Editing a minibinder against a divergent AAA domain protein

The target is a divergent AAA domain protein from Fusobacteriales, or possibly one domain of it: MNNRIKFLVSSSENQYLERKSARIEPLDILKHLVAFANADGGSLVIGVEDNGEVTGFNTSKAHKIEEFKNISLVKLKDTPLLAKYEIFDVKNKNKEEDKILVISVEPVYDKVIKSYDNNVYF

The starting design is a 92-residue minibinder: SAAERIVKRLERFFEKNSKLKLKDIFVEINGKEMTIEEAVEELEKAIEEGKKPDIILYAPEGGQQFNAFLSDPEAARLVKRVLKERIERENQ

A model of the two together, with the target as the first chain:
Amino acid sequence: MNNRIKFLVSSSENQYLERKSARIEPLDILKHLVAFANADGGSLVIGVEDNGEVTGFNTSKAHKIEEFKNISLVKLKDTPLLAKYEIFDVKNKNKEEDKILVISVEPVYDKVIKSYDNNVYF
Amino acid sequence: SAAERIVKRLERFFEKNSKLKLKDIFVEINGKEMTIEEAVEELEKAIEEGKKPDIILYAPEGGQQFNAFLSDPEAARLVKRVLKERIERENQ
């Protein structure tokens, strides 16, 4: 496991790092991405629980990794949000091969970003 | 400017991690992990070649990170300078 994955899984959550289970509704990640863009940027990690447990995308209630990528690309395509998408191969809590998705967002300084629902998040 | 804001965020990252040594701060350029010294060299090469890299610095202790797309050559040059100054301060 490289240092980046250890950081993403094990570091305390803060204004720069948020973790969500892949069981979360894909649409619900958009407020976190918008909040990062309106603040100082950050990374959303999908497939890792708040306590650092790696549940990945292979659990029975997980949404597909492409649903998370596609929802942000489609719903925020007209916003000036800059995002980087990374997929890491990991071992999940059951010691099986799995994946996590990391969406890193840079801040946007010259305007306030609204989500698809016209709400602003910080 | 955008470049100045990027530099301020990087300076804040180092300020919040002022008790850490450089060996405890990790850097990736275009997804490749390297030392801060190697990152200075990589940024210098990218500037010369007209490339637009991304960069991530992270400190597991304290949970801080800094990320930026360096699409403006001025941003890349200023980030390189901040990294060099931090390296020099460590060696004093």
């Amino acid at each position: 496991m490289n240092n980046r994955i250890k950081f993403l899984v094990s570091s305390s959550e803060n204004q720069y790092l948020e973790r969500k289970s892949a069981r979360i509704e894909p649409l619900d990640i958009l407020k976190h991405l918008v909040a990062f863009a309106n603040a100082d940027g950050g990374s959303l990690v999908i497939g890792v629980e708040d306590n650092g447990e790696v549940t990945g995308f292979n659990t029975s209630k997980a949404h597909k990794i492409e649903e998370f990528k596609n929802i942000s690309l489609v719903k925020l395509k007209d916003t000036p949000l800059l995002a980087k998408y990374e997929i890491f191969d990991v071992k999940n809590k059951n010691k099986e091969e799995d994946k996590i998705l990391v969406i890193s967002v840079e801040p946007v300084y010259d305007k306030v970003i609204k989500s698809y629902d016209n709400n602003v998040y910080f | 400017s955008a470049a100045e804001r990027i530099v301020k965020r990087l300076e804040r990252f180092f300020e919040k991690n002022s008790k850490l040594k450089l060996k405890d701060i990790f850097v990736e350029i275009n997804g490749k992990e390297m030392t801060i010294e190697e990152a200075v060299e990589e940024l210098e090469k990218a500037i010369e070649e007209g490339k637009k890299p991304d960069i991530i610095l992270y400190a597991p202790e304290g949970g801080q990170q800094f990320n930026a797309f360096l699409s403006d050559p001025e941003a890349a040059r200023l980030v390189k300078r901040v990294l060099k100054e931090r390296i020099e301060r460590e060696n004093q």

The site takes in a target helix bearing Asn3, Arg4 and Phe7, strands bearing Ser43, Lys84 and Val105, and loops bearing Tyr16, Asp40, Glu106 and Tyr109. The binder covers much of this surface with its strands, while its first helix lies by the target's Asp40 and Tyr109. All structures and binding outcomes here are computed, and none is measured. Each round edits the working design, meaning the best so far, and is judged against it.

We begin with Phe26 to Met, in the binder's first strand, where the ring rests on the target's Asn3. Is the methionine version a better binder?

Prediction: No, it is expected to be far poorer. It has no reliable placement on the target, so there are no new contacts to read. Perhaps the rigid ring supports the binder's sheet in a way that a flexible chain cannot.

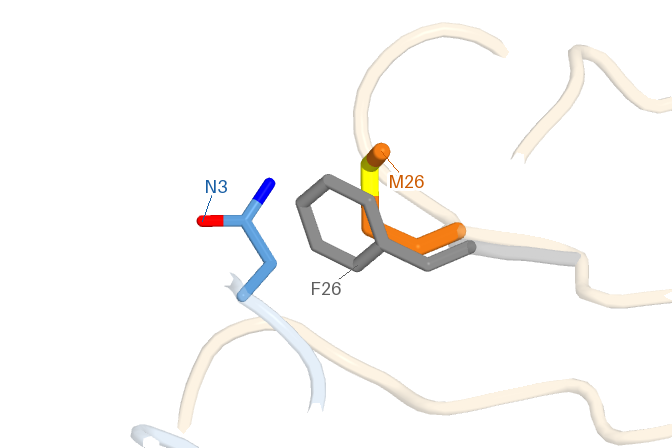
Phe26 to Met beside target Asn3, with the old side chain gray, the new one orange and the target blue. Only one of the repeated predictions is pictured each time, with dashes for its possible hydrogen bonds; a bond that most other predictions lack is treated as absent in the text.

Tyr58, in the binder's third strand, lies against the target's Asn3, Arg4 and Phe7 and hydrogen bonds to the Arg4 backbone. Assume we change Tyr58 to Asp. Does binding drop?

Prediction: Yes, it is predicted to drop sharply, and no convincing complex forms. A short, charged side chain probably covers this helix poorly and is costly to shield from water.

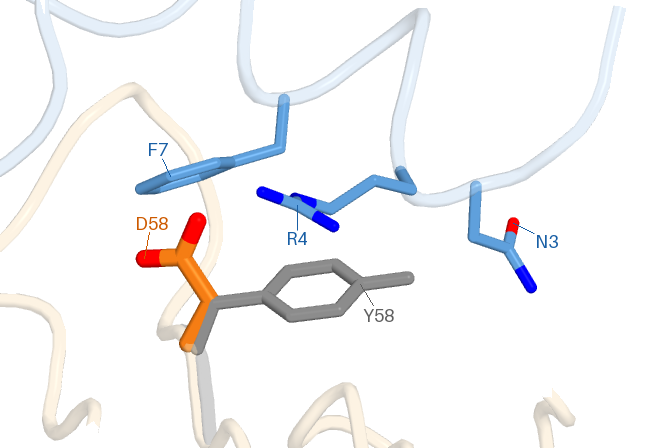
Tyr58 to Asp, laid onto the earlier design's pose, with target Asn3, Arg4 and Phe7.

Glutamine is longer than aspartate, and neutral. Does Tyr58 to Gln, replacing the same ring on the same target helix, cost us anything?

Prediction: Yes, much of the computed binding is lost, and the binder's placement is again uncertain. Charge alone cannot explain both results, which points to the missing ring.

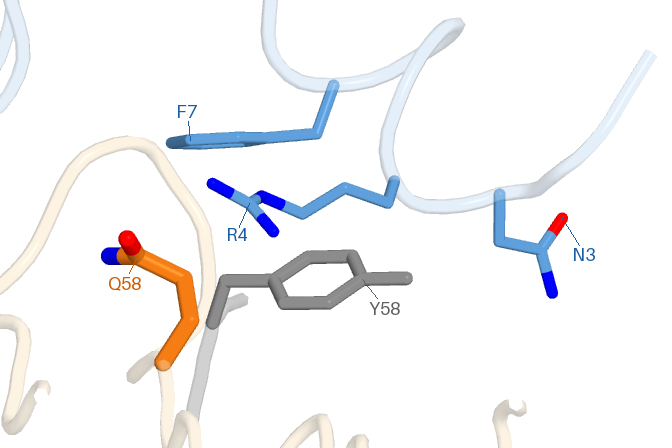
Tyr58 to Gln, with target Asn3, Arg4 and Phe7.

Pro60 sits in a binder loop and touches the target's Phe7. Does Pro60 to Leu strengthen the binder's hold?

Prediction: Yes, modelled binding strengthens. Leucine packs against the target's Lys6 as well as Phe7, and its backbone hydrogen bonds to target Ser11. Elsewhere, binder Gln65 gains a hydrogen bond to the target's Tyr16 backbone, while binder Phe69 loses packing against target Lys84 and Glu106. Greater nonpolar reach and a backbone freed from proline's ring may both help. Leu60 joins the working design.

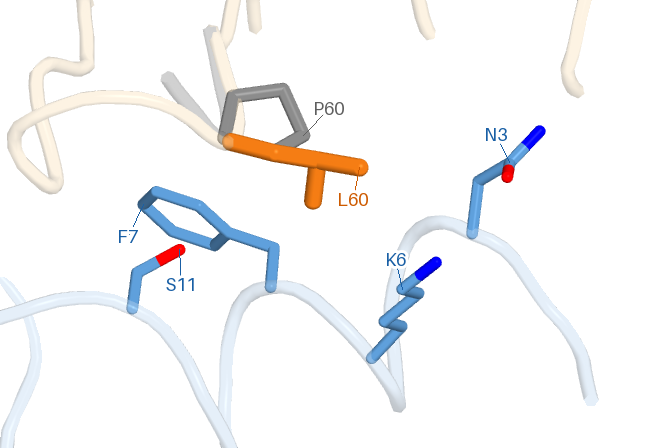
Pro60 to Leu, with target Asn3, Lys6, Phe7 and Ser11.

Tyr58 to Phe removes only the hydroxyl from the residue that hydrogen bonds to the target's Arg4 backbone. Would you call this version a better binder?

Prediction: No, the two are predicted to be on par. The hydrogen bond goes, but the ring still covers target Asn3, Arg4 and Phe7, and binder Arg9 and Phe69 pick up contacts elsewhere. Together with the aspartate and glutamine rounds, this suggests that the ring matters more than its hydroxyl. The working design keeps Tyr58.

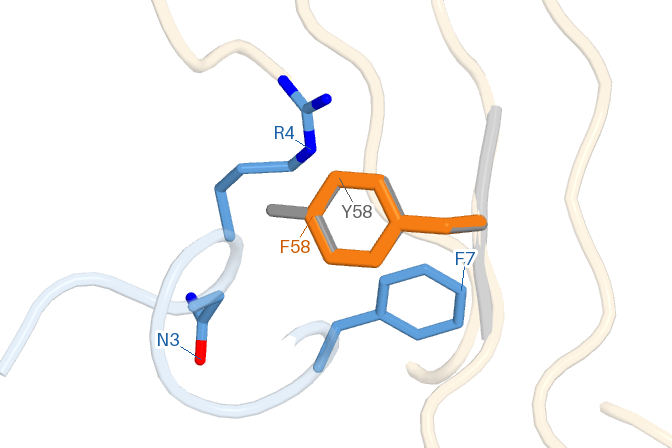
Tyr58 to Phe, with target Asn3, Arg4 and Phe7.

Ile36, in the binder's second helix, makes no lasting contact with the target. Suppose we change Ile36 to Leu. Should binding fall?

Prediction: No, it is predicted to stay level. Leucine makes no lasting contact either, and the fold presumably accepts so similar a side chain. Ile36 stays.

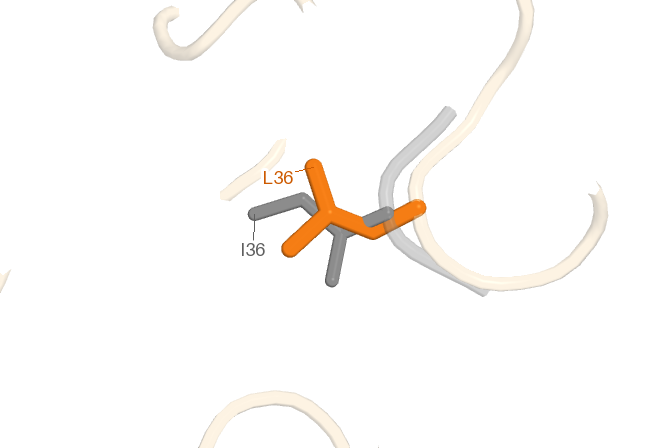
Ile36 to Leu, with no target residue near enough to draw.

Now take Phe26 to Leu, Glu28 to Gln and Phe69 to Leu together, all in binder strands. Phe26 touches target Asn3, Glu28 forms a salt bridge with target Arg4 while lying near the target's negative Glu86, and Phe69 makes a backbone hydrogen bond to target Glu106. Does this combination cost any binding?

Prediction: Yes, the predicted loss is large. Leu26 still touches Asn3, and Leu69 keeps the backbone bond. Gln28 packs against Arg4 with a hydrogen bond in place of the salt bridge, and binder Leu60 loses its bond to target Ser11. The missing charge or either missing ring could be responsible, and this round cannot separate them.

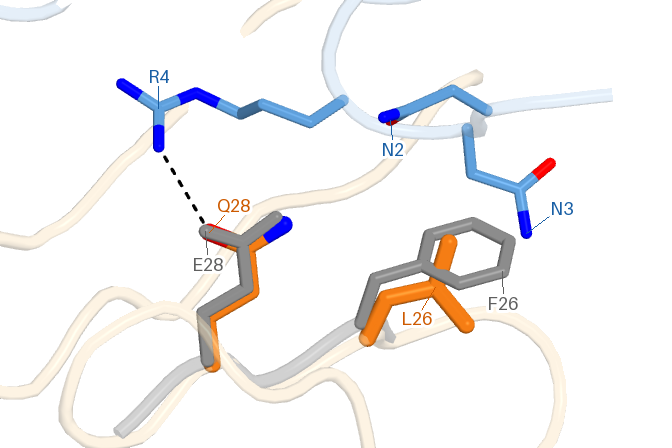
Glu28 to Gln and Phe26 to Leu, with target Asn2, Asn3 and Arg4.

Gln65, in the binder's fourth strand, lies against the target's Phe7 and Tyr16 and hydrogen bonds to its Ser43 and its Tyr16 backbone. Does Gln65 to Met tighten the grip?

Prediction: No, computed binding stays roughly where it was. Methionine gives up those hydrogen bonds but still touches the rings, while binder Arg9 and Phe69 gain packing elsewhere. The polar contacts seem dispensable, or the added packing offsets their loss. The edit is not adopted in this round.

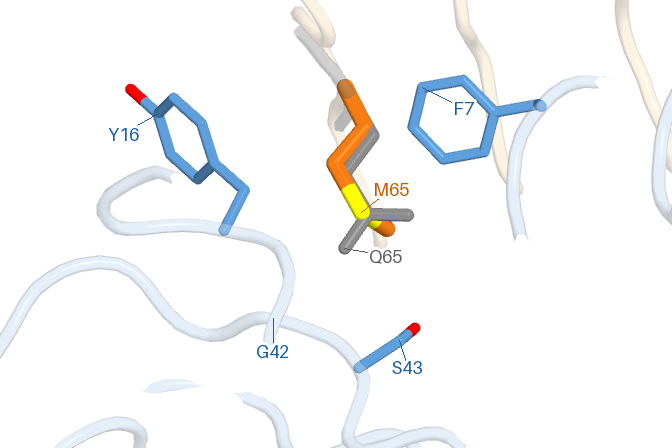
Gln65 to Met, with target Phe7, Tyr16, Gly42 and Ser43.

Ala2, at the start of the binder's first helix, has no regular partner on the target. Does Ala2 to Arg give us a better binder?

Prediction: Yes, it is expected to be far better. Arg2 forms a salt bridge with the target's Glu106 and lies against its Tyr109. Binder Ile6 now meets Tyr109 too, and binder Arg9 adds packing against target Asp40 and a hydrogen bond to its backbone, although binder Gln65 loses its bond to target Tyr16. Arginine likely suits this spot because it is long enough to reach the acid and can rest against the neighbouring ring. Arg2 is carried forward with Leu60.

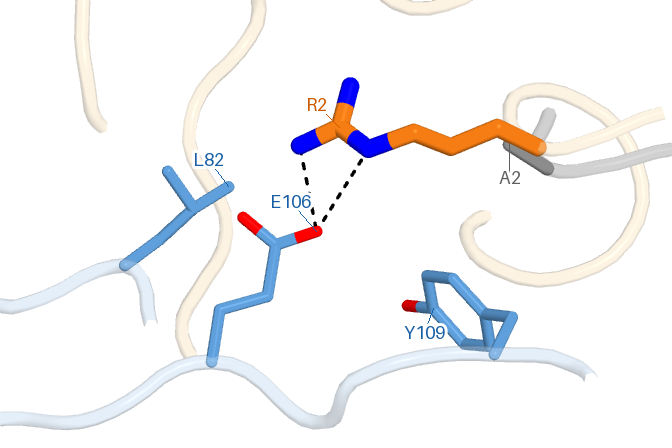
Ala2 to Arg, with target Leu82, Glu106 and Tyr109.

Ala68, in the binder's fourth strand, only grazes the target's Glu106. Assume we introduce Ala68 to Leu. Does binding decline?

Prediction: Yes, it is predicted to decline steeply. Leucine still only grazes Glu106. Binder Gln65 and Phe69 gain contacts, but Ile6 comes off target Tyr109, and Arg9 loses its packing and backbone bond with target Asp40. The added bulk may displace the binder's first helix.

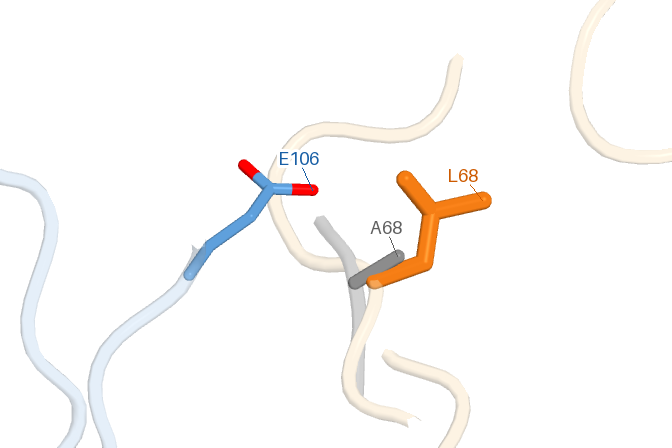
Ala68 to Leu, with target Glu106.

Consider Arg2 to Val, Gln65 to Leu and Asn67 to Ile. Arg2 engages target Glu106 and Tyr109, Gln65 meets target Phe7, Tyr16 and Ser43, and Asn67, also in the fourth strand, hydrogen bonds to the target's Val105 backbone. Is there a price for making these residues nonpolar?

Prediction: Yes, modelled binding is weaker. Val2 touches target Tyr109, Leu65 touches target Phe7, Tyr16 and Gly42, and Ile67 touches target Gly42 and Ser104. Their predecessors' salt bridge and hydrogen bonds are gone, as is the salt bridge from binder Arg9 to target Asp40. Packing apparently fails to repay these losses, though no single edit can be blamed.

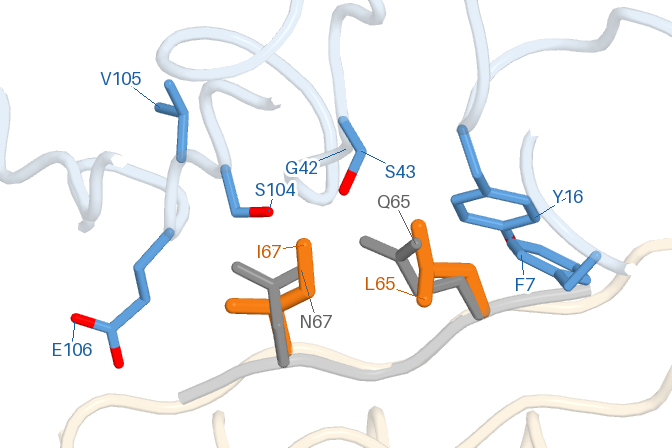
Asn67 to Ile and Gln65 to Leu, with target residues including Phe7, Tyr16, Gly42, Ser104 and Val105.

Next come Arg5 to His, Glu61 to Pro and Gln65 to Met. Arg5, in the first helix, rests on target Tyr109 and forms a salt bridge with target Asp110. Glu61, in a loop, has no persistent target contact, and Gln65 meets target Phe7, Tyr16 and Ser43. Do these edits strengthen the hold?

Prediction: Yes, binding is predicted to strengthen. His5 packs against target Tyr109 and Asp110 and hydrogen bonds to the latter. Met65 lies against target Phe7, Tyr16 and Gly42, and binder Ile56 now reaches target Arg4. Pro61 finds no steady partner but may stiffen its loop. Met65 alone was neutral earlier, so the gain may come from the other edits or from the combination. All three enter the working design.

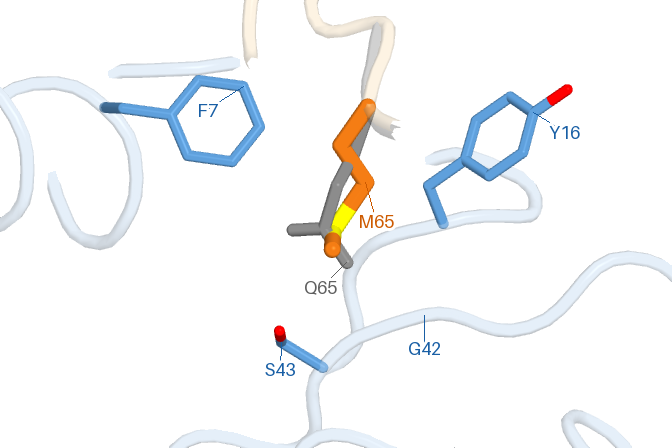
Gln65 to Met, with target Phe7, Tyr16, Gly42 and Ser43.

Return to binder Asn67 and its hydrogen bond to the target's Val105 backbone. Is the Asn67 to Arg version the better binder?

Prediction: No, it is computed to be much poorer. Arg67 gains a salt bridge with target Glu86 and both touches and hydrogen bonds to target Ser104, but it gives up Val105 and approaches the target's positive Arg4. Binder His5 and Ile6 also lose contact with target Asp110 and Tyr109, respectively. Repulsion and lost contacts plausibly outweigh the new salt bridge.

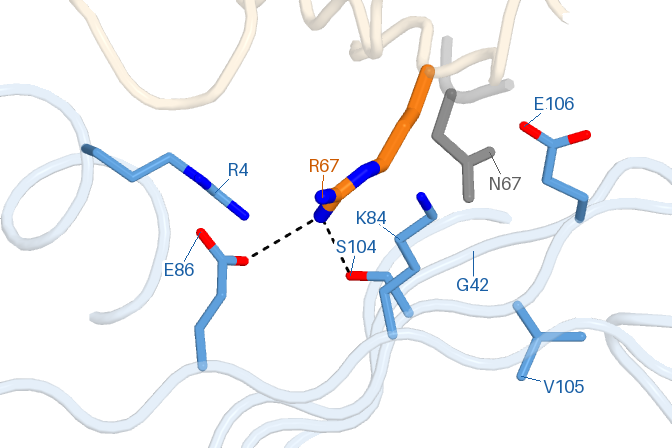
Asn67 to Arg, with target residues including Arg4, Glu86, Ser104 and Val105.

Ile6, in the binder's first helix, leans on the target's Tyr109. Suppose we change Ile6 to Phe. Do you expect binding to drop?

Prediction: Yes, a large drop is predicted. Phenylalanine loses the Tyr109 packing and only brushes target Glu106. Binder His5 lets go of target Asp110, and binder Arg9 loses its salt bridge with target Asp40. The larger ring may keep the helix from seating properly.

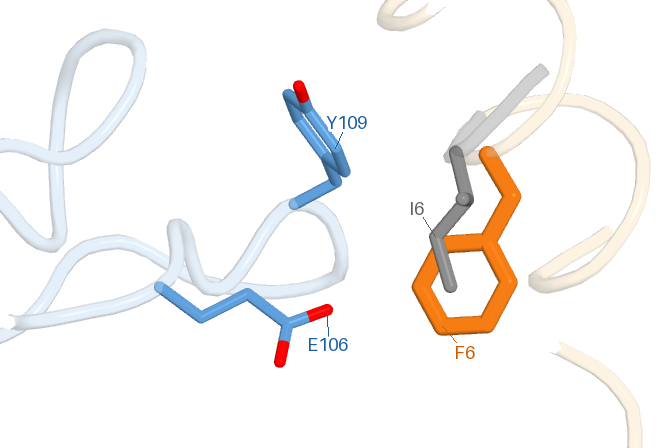
Ile6 to Phe, with target Glu106 and Tyr109.

Take Glu28 to Arg, Ala59 to Glu and Asn67 to Glu. Glu28 pairs with target Arg4, Ala59 in the third strand lightly touches target Phe7, and Asn67 bonds to target Val105. Does this set cost us anything?

Prediction: Yes, a great deal of predicted binding is lost, and no dependable bound arrangement emerges. Placing arginine opposite the target's Arg4 is a reasonable suspect, but either new glutamate could also contribute.

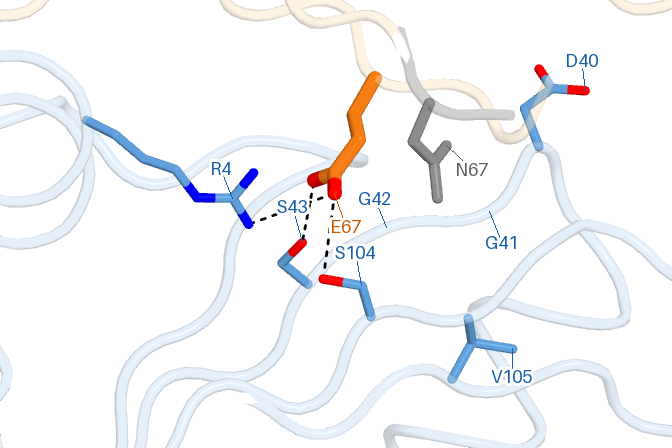
Asn67 to Glu, with target residues including Arg4, Asp40, Ser104 and Val105.

Ile6 to Leu keeps the size of the side chain resting on target Tyr109 but moves its branch point. Does it firm up the binder's hold?

Prediction: No, modelled binding gets weaker. Leucine only skims target Glu106 and Tyr109, binder His5 loses target Asp110, and binder Arg9 loses packing against target Asp40. Since both leucine and phenylalanine fall short, isoleucine's particular shape appears to matter.

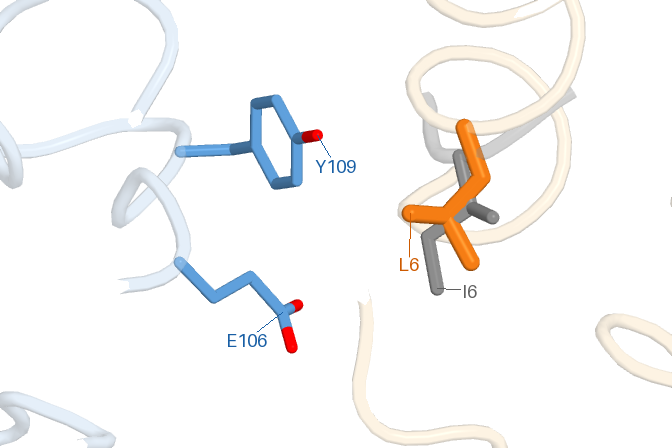
Ile6 to Leu, with target Glu106 and Tyr109.

The best design overall carries Ala2 to Arg, Arg5 to His, Pro60 to Leu, Glu61 to Pro and Gln65 to Met. It is predicted to bind far better than the start, with a confidently modelled interface.

Its sequence is: SRAEHIVKRLERFFEKNSKLKLKDIFVEINGKEMTIEEAVEELEKAIEEGKKPDIILYALPGGQMFNAFLSDPEAARLVKRVLKERIERENQ

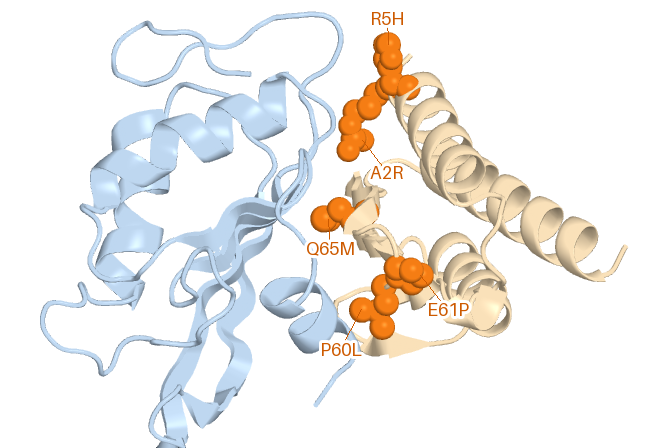
The whole final complex, with the target pale blue, the binder pale orange and the side chains that differ from the start as orange spheres.

So what does this target want? Around its Glu106, Tyr109 and Asp110, the predictions favor a binder helix with a long, positive residue at position 2, arginine giving the largest gain of any round, and isoleucine at position 6. Histidine fits at 5, though it was tested only in combination. The binder's Arg9 and Arg12, never edited, pair with target Asp40.

Along the target's Asn3, Arg4 and Phe7, the predictions favor an aromatic ring at binder position 58, phenylalanine at 26 and leucine at 60. An acid at 28, facing target Arg4, also seems useful, on evidence from combined edits only. Position 65 accepts glutamine or methionine against target Phe7 and Tyr16. Beside the target's Val105 and Glu106, the favored design keeps asparagine at 67 for its hydrogen bond to the backbone, a small residue at 68 and phenylalanine at 69.

The predictions argue against removing the rings at 26 and 58, adding bulk at 68, reshaping position 6, or bringing positive charge close to the target's Arg4.